User: The target is a bacterial HTH merR-type domain-containing protein: MTQVIPEKLYYRIGEVESITDIPAYVLRYWESEFKLLHPKKNPAGQRLYRKRDVELVLRIKTLLYQERLTLEGAKKRLLAESRGTAQMDLGLKGAALEETLRRLRTRLRALRERLAHDRK

The starting nanobody, numbered sequentially, is: QVKLEESGGGLVQAGRSLRLSCAASEHLLNFNLMGWFRQAPGKERESVAVINNLGNFISYADSVKGRFTISRDNAKKTLYLQMNSLKPEDTAVYYCAAASRPDSPLSSWGQGTQVTVSS

Modelled complex:
């Protein structure tokens, strides 16, 4: 039953395999290699992919298969894309300058905390 | 060309054990991912166990978890599958496969070895 892929809060690994055409054993391997790809597990140990996780799998597929990046090149590209998205979130609106600076400070503090955590 | 040769298959009674070997023509560190796959009659080929080049990532099919163990010996250029507590549903042709990239279908395949588990 993989012909129609409904919008869902969570997708199981078999559904992700059907959506992305990436075998489940590869998806598990990519989880071990790509820090940004870490779907939560339910108490039974089954992976629960959110829409953003599925989008990341499709992005990884593009980087490795179509753009032919090395594993390390894809990791660096994804990290850079993540940082670019966070920066765009901070301040492209016509908002008052002071409010924009406040939001920037808040997001940079959060990003620094995440990067310190990822170094472990 | 990379060569992979499986051995160790055969006929075995349920509950018994077999150990499959896969001899590679190159060093195993040249492959980012290696694994064992199987195909039963009338079924699609399925992954059984995979291991990365460093040996710090291992994944098993749910149906074999706790019974099968993948391992390798880099000095002998050999990948192993220890199959314990065999069941009739484990009957299949078992293939060794390897890839130098993490992204896609394994690019090198052995000829396969038959494992038949009788009741």
């Amino acid at each position: 039953m993989t012909q129609v892929i409904p919008e869902k809060l969570y997708y199981r690994i078999g559904e992700v395999e059907s959506i992305t055409d990436i075998p489940a054993y590869v998806l598990r391997y990519w989880e071990s290699e790509f820090k940004l790809l870490h779907p939560k597990k339910n108490p039974a140990g089954q992976r629960l992919y959110r829409k953003r996780d599925v989008e990341l799998v499709l992005r990884i597929k593009t980087l490795l298969y179509q753009e032919r990046l090395t594993l390390e090149g894809a990791k660096k590209r994804l990290l850079a894309e993540s940082r670019g998205t966070a920066q765009m979130d901070l301040g492209l609106k016509g908002a008052a300058l002071e409010e924009t600076l406040r939001r920037l400070r808040t997001r940079l503090r959060a990003l620094r905390e995440r990067l310190a955590h990822d170094r472990k | 060309q990379v060569k992979l040769e499986e051995s160790g298959g055969g006929l075995v009674q349920a509950g018994r054990s077999l150990r499959l070997s896969c001899a590679a023509s190159e060093h195993l560190l040249n492959f980012n991912l290696m694994g064992w796959f199987r195909q039963a009659p009338g079924k699609e080929r399925e992954s059984v166990a995979v291991i990365n080049n460093l040996g710090n990532f291992i994944s098993y099919a749910d149906s074999v978890k706790g019974r099968f163990t993948i391992s390798r010996d880099n000095a002998k250029k050999t990948l192993y599958l220890q199959m314990n507590s065999l069941k009739p549903e484990d009957t299949a042709v078992y293939y060794c496969a390897a890839a130098s990239r993490p992204d896609s279908p394994l690019s090198s395949w052995g000829q396969g070895t038959q494992v038949t588990v009788s009741s």

Advisor: All structures and effects on binding here are computed, not measured, and reflect how a structure prediction model judges the interface.

User: What does F57E/S104G do to the nanobody?

Advisor: It is predicted to bind far more weakly. In CDR2, F57 lies against the target's R28, Y29 and S32, while S104 in CDR3 only grazes Y25 and Y65. The variant cannot be placed reliably. Trading an aromatic ring for a charge may be the cost, though the edits are not separated.

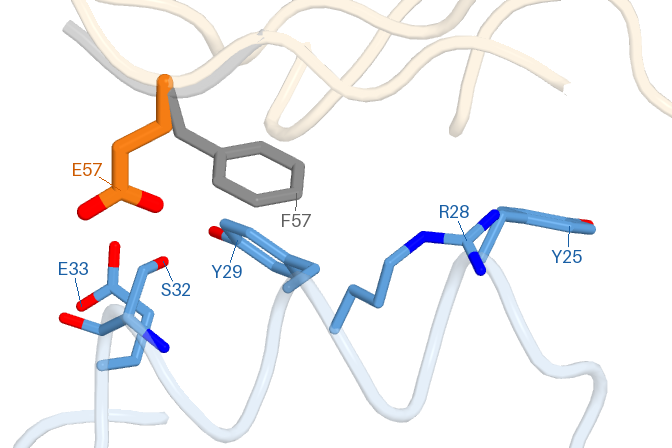
F57E is overlaid on the earlier pose near target R28, Y29 and S32, with the old side chain gray, the new orange and target residues blue. In every panel, a dashed line is a polar contact in that particular model; a bond that most other predictions lack is treated as absent in the text.

User: What about R101N/L106A, both in CDR3?

Advisor: Predicted affinity is about unchanged, so the starting design remains the current lead. R101's hydrogen bond to the target's L64 backbone gives way to a light touch on L69, and A106, like leucine, just brushes Y25. New contacts from binder P102 to L64 and P105 to P23 may compensate.

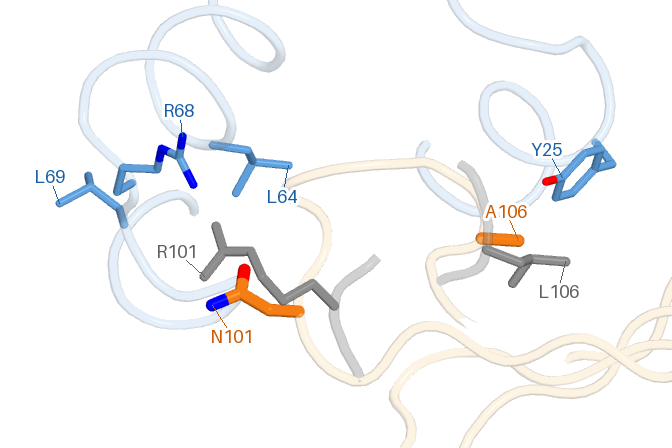
R101N/L106A is shown with target Y25, L64, R68 and L69.

User: And R101G/P105Y in the same loop?

Advisor: Again, predicted binding holds level. Neither new residue keeps a steady contact, but binder P102 picks up target T70, and S104 picks up Y29. R101's hydrogen bond appears dispensable here.

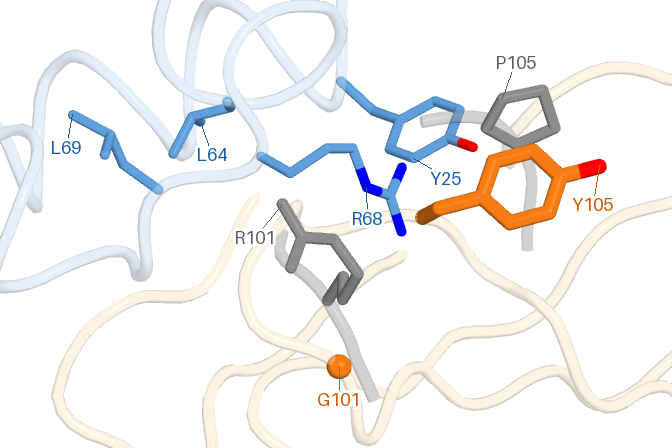
R101G/P105Y appears beside target Y25, L64, R68 and L69.

User: How does F57I/S59F fare in CDR2?

Advisor: It is a much poorer predicted binder. The edits remove both the F57 ring and S59's hydrogen bond to target R28, and no dependable pose emerges. Branched isoleucine may be a poor substitute for a flat ring, or F59 may be too bulky.

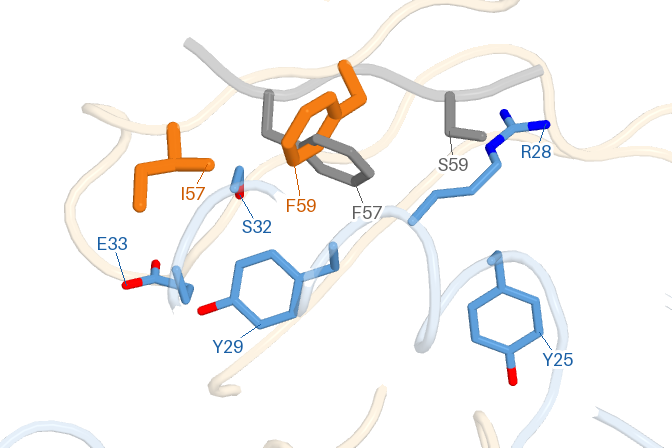
F57I/S59F is drawn with target Y25, R28, Y29, S32 and E33.

User: What happens with F57M/L106D?

Advisor: Predicted affinity falls sharply, and the binding position becomes uncertain. Methionine is hydrophobic but lacks the ring that meets target R28 and Y29, while aspartate brings a charge where leucine skims Y25. Every F57 replacement so far accompanies a large predicted loss, although always with a second edit.

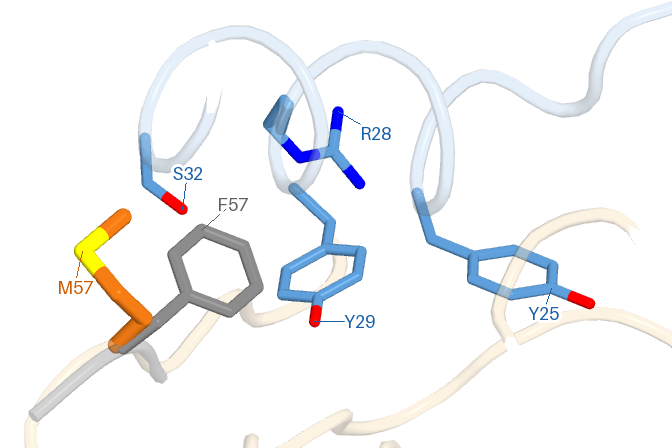
F57M is overlaid on the earlier pose beside target Y25, R28, Y29 and S32.

User: What about P102E/L106Y in CDR3?

Advisor: This is expected to be a far weaker binder, with no trustworthy pose. P102 rests against target Y29 and L71, and its backbone hydrogen-bonds to W30. Glutamate plausibly suits that hydrophobic patch badly and loosens the loop, but the larger residue at 106 could also contribute.

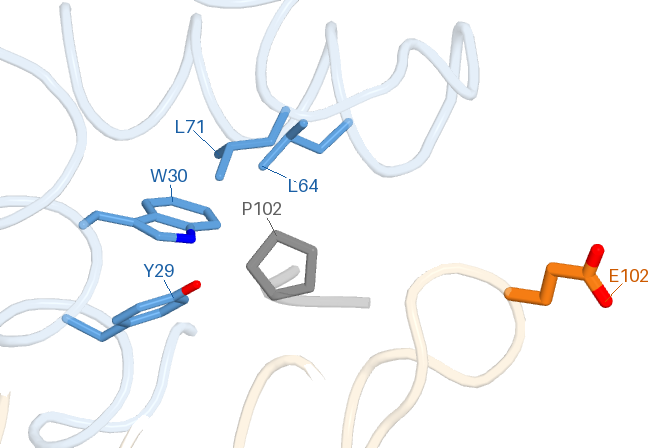
P102E is overlaid on the earlier pose among target Y29, W30, L64 and L71.

User: And S104G/P105E?

Advisor: Predicted affinity rises greatly, and this becomes the current lead. Where P105 only grazes target Y25, E105 hydrogen-bonds to Y65. G104 sits lightly against Y25, V26 and Y29. Adding glycine and removing proline may let CDR3 settle into a better shape. Since S104G also occurs in the F57E variant, that earlier loss probably owes more to F57E.

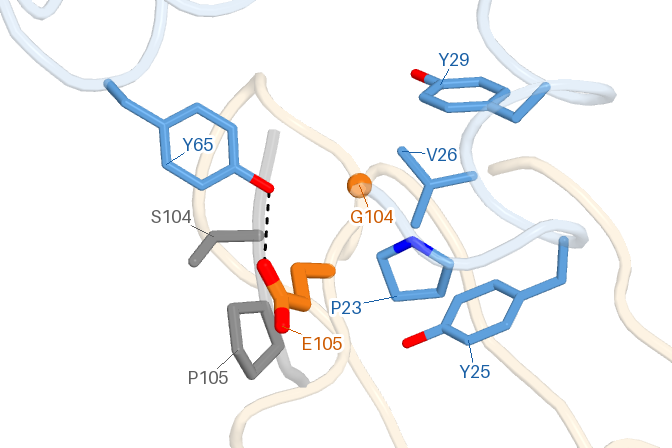
S104G/P105E is shown with target P23, Y25, V26, Y29 and Y65.

User: What does G104K/E105V do from there?

Advisor: The variant is predicted to bind more weakly than the current lead. V105 cannot make the hydrogen bond to target Y65 and only brushes Y25, while K104 adds a long, charged side chain that makes little contact with V26 and Y65. Either could explain the loss.

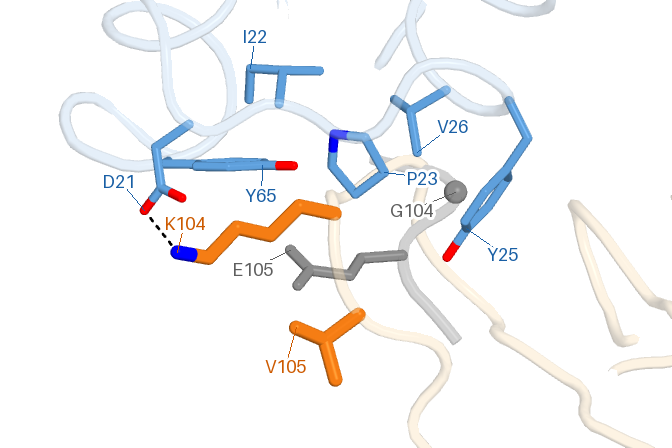
G104K/E105V is shown near target P23, Y25, V26 and Y65, with the old binder laid onto the new pose.

User: How about N32S/D103T, in CDR1 and CDR3?

Advisor: It is a better predicted binder and takes over as the current lead. The contacts do not show why. Binder residue 32 still grazes target Y29, and T103, like D103, lies against L64 and Y65 with a backbone hydrogen bond to W30. Removing a charge beside those largely nonpolar residues might help.

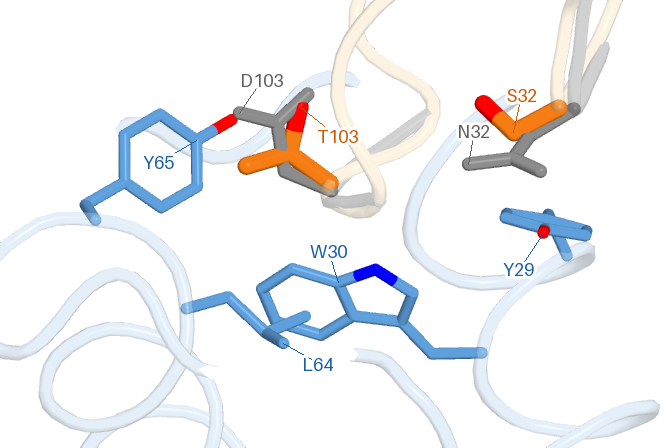
N32S/D103T appears with target Y29, W30, L64 and Y65.

User: What about R101S/T103I?

Advisor: Predicted affinity drops steeply. In the current lead, R101 sits near the target's like-charged R68, whereas S101 has no consistent contact. I103 keeps all of threonine's contacts, so these leave the drop unexplained. Earlier variants tolerate losing R101, which casts suspicion on isoleucine, though the loop has changed since then.

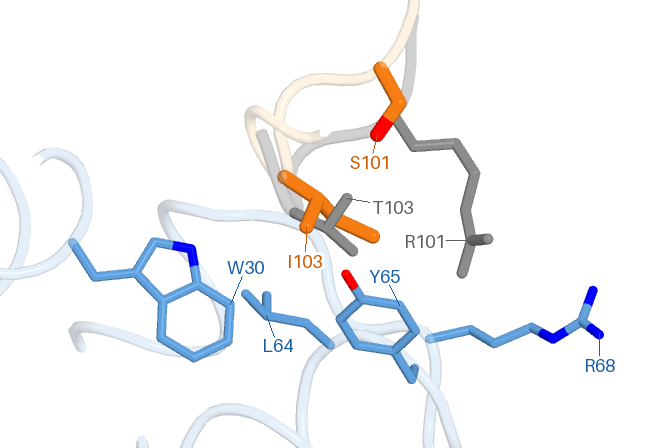
R101S/T103I is drawn beside target W30, L64, Y65 and R68.

User: And V50L/L106M, in CDR2 and CDR3?

Advisor: This variant is predicted to bind more tightly, making it the current lead. Both positions press against target Y25 before and after, and 106 keeps a backbone hydrogen bond to it. The longer hydrophobic side chains may fit the ring more snugly. Elsewhere, binder N52 trades contact with Y29 for a hydrogen bond to target E33, and P102 leaves L71.

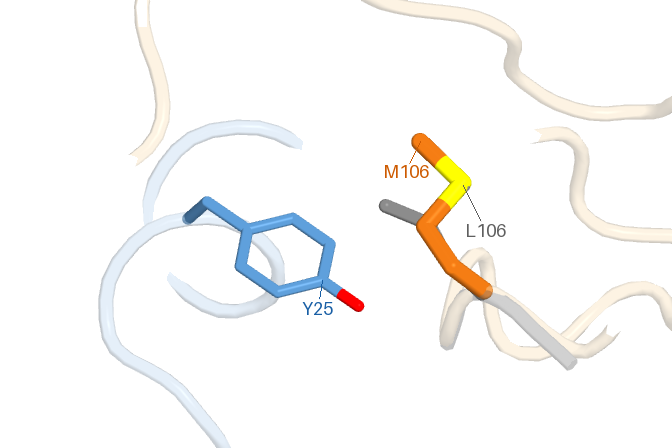
L106M is shown beside target Y25.

User: What does N52K/M106D do?

Advisor: It is expected to be a much weaker binder and has no reliable pose. Lysine might seem a natural partner for target E33, but it replaces N52's existing hydrogen bond with a longer reach. Meanwhile, aspartate replaces the methionine lying against Y25. Both variants with D106 lose heavily in the predictions, hinting that this position dislikes negative charge.

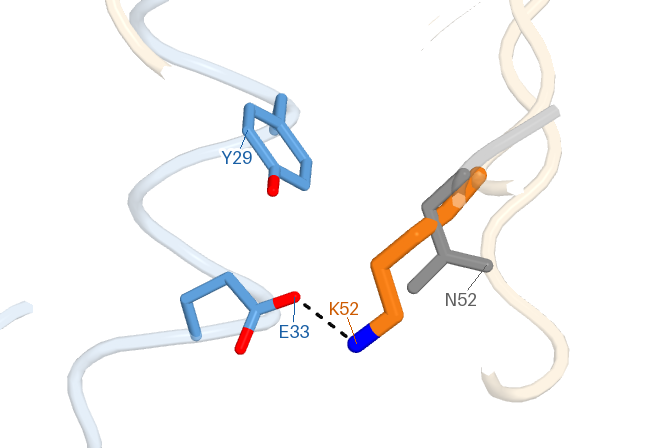
N52K is shown with target Y29 and E33.

User: How does P102Y/E105Y compare?

Advisor: Predicted binding is far weaker. Y102 keeps proline's contact with target T70, and Y105 stays against P23, but the hydrogen bond to Y65 disappears, as does the one from binder N52 to E33. The rings apparently do not make up for those bonds or for proline's rigidity.

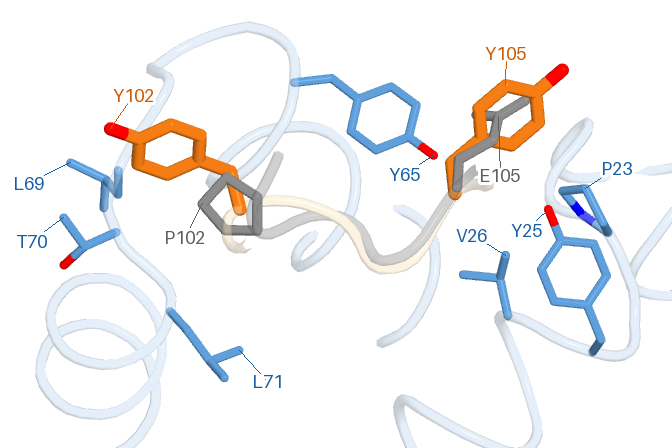
P102Y/E105Y is drawn near target P23, Y65, T70 and L71.

User: What about G104F/E105W?

Advisor: The result is a far poorer predicted binder. F104 reaches target V26, Y29, L64 and L71, and W105 meets I22, P23 and Y65. However, the hydrogen bonds from 105 to Y65 and from T103 to W30 are gone, along with F57's contact with R28 and P102's with T70. The added bulk seems to displace interactions that matter more.

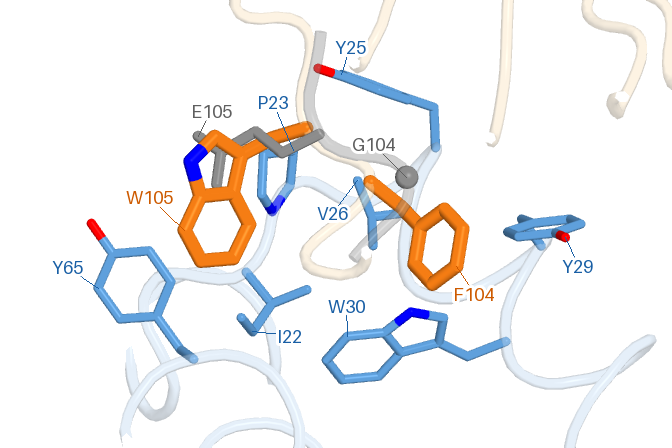
G104F/E105W appears among target I22, P23, V26, Y29, W30 and Y65.

User: And S32Q/N52L, in CDR1 and CDR2?

Advisor: Predicted affinity falls. Q32 goes beyond serine's light touch, hydrogen-bonding to target Y29 and reaching L71. But L52 lies against Y29 and cannot hydrogen-bond to E33, while binder L33 loses Y25 and E105 loses P23. Those losses may outweigh the gains.

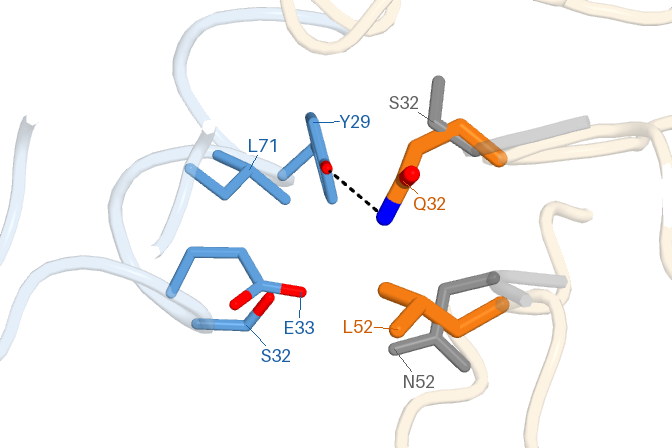
The binder's S32Q/N52L is shown with target Y29, S32, E33 and L71.

User: What happens with R101N/T103Y?

Advisor: It is expected to be a weaker binder than the current lead. N101 drops arginine's contact with target R68, along with any repulsion. Y103 keeps threonine's interactions and also leans on W30. Yet binder N52 swaps its E33 hydrogen bond for contact with Y29, and P102 loses T70, suggesting that the larger ring shifts the fit.

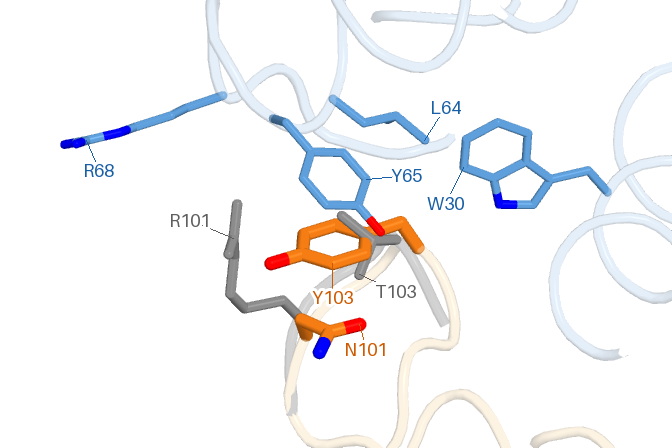
R101N/T103Y is drawn with target W30, L64, Y65 and R68.

User: Which design is best overall, and what does this target want?

Advisor: The best carries N32S/V50L/D103T/S104G/P105E/L106M and is predicted to bind far more tightly than the start, with a confidently modelled interface: QVKLEESGGGLVQAGRSLRLSCAASEHLLNFSLMGWFRQAPGKERESVALINNLGNFISYADSVKGRFTISRDNAKKTLYLQMNSLKPEDTAVYYCAAASRPTGEMSSWGQGTQVTVSS

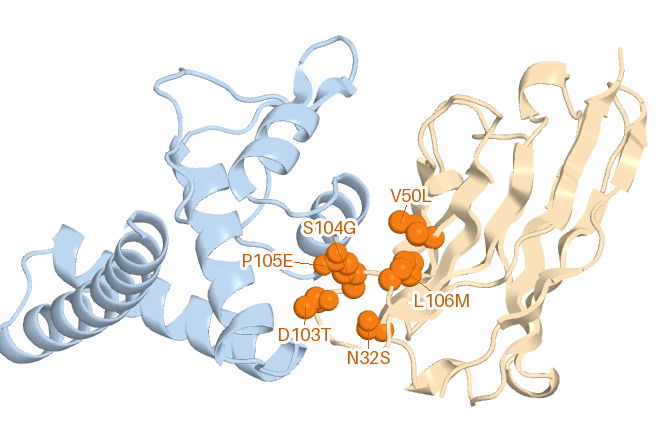
The final complex shows the target in pale blue, the binder in pale orange and side chains changed from the start as orange spheres.

The predictions favor hydrophobic side chains around the target's Y25, supplied by the binder's L33, framework F37, L50 and M106. They also favor keeping the ring of F57 against target R28, Y29 and S32.

In CDR3, the preferred pattern is proline at 102, a small neutral threonine at 103 beside target L64 and Y65, glycine at 104 and glutamate at 105. Hydrogen bonds link the binder's T103 backbone to W30, E105 to Y65, the M106 backbone to Y25 and N52 to target E33. R101 is less clearly needed, and removing it from beside R68 brings no predicted gain in the pairs tried.

The predictions argue against replacing F57 or P102, putting aspartate at 106, or crowding 103 to 105 with bulky residues, even when they add contacts. Because the edits come in pairs, these preferences are inferences about each position.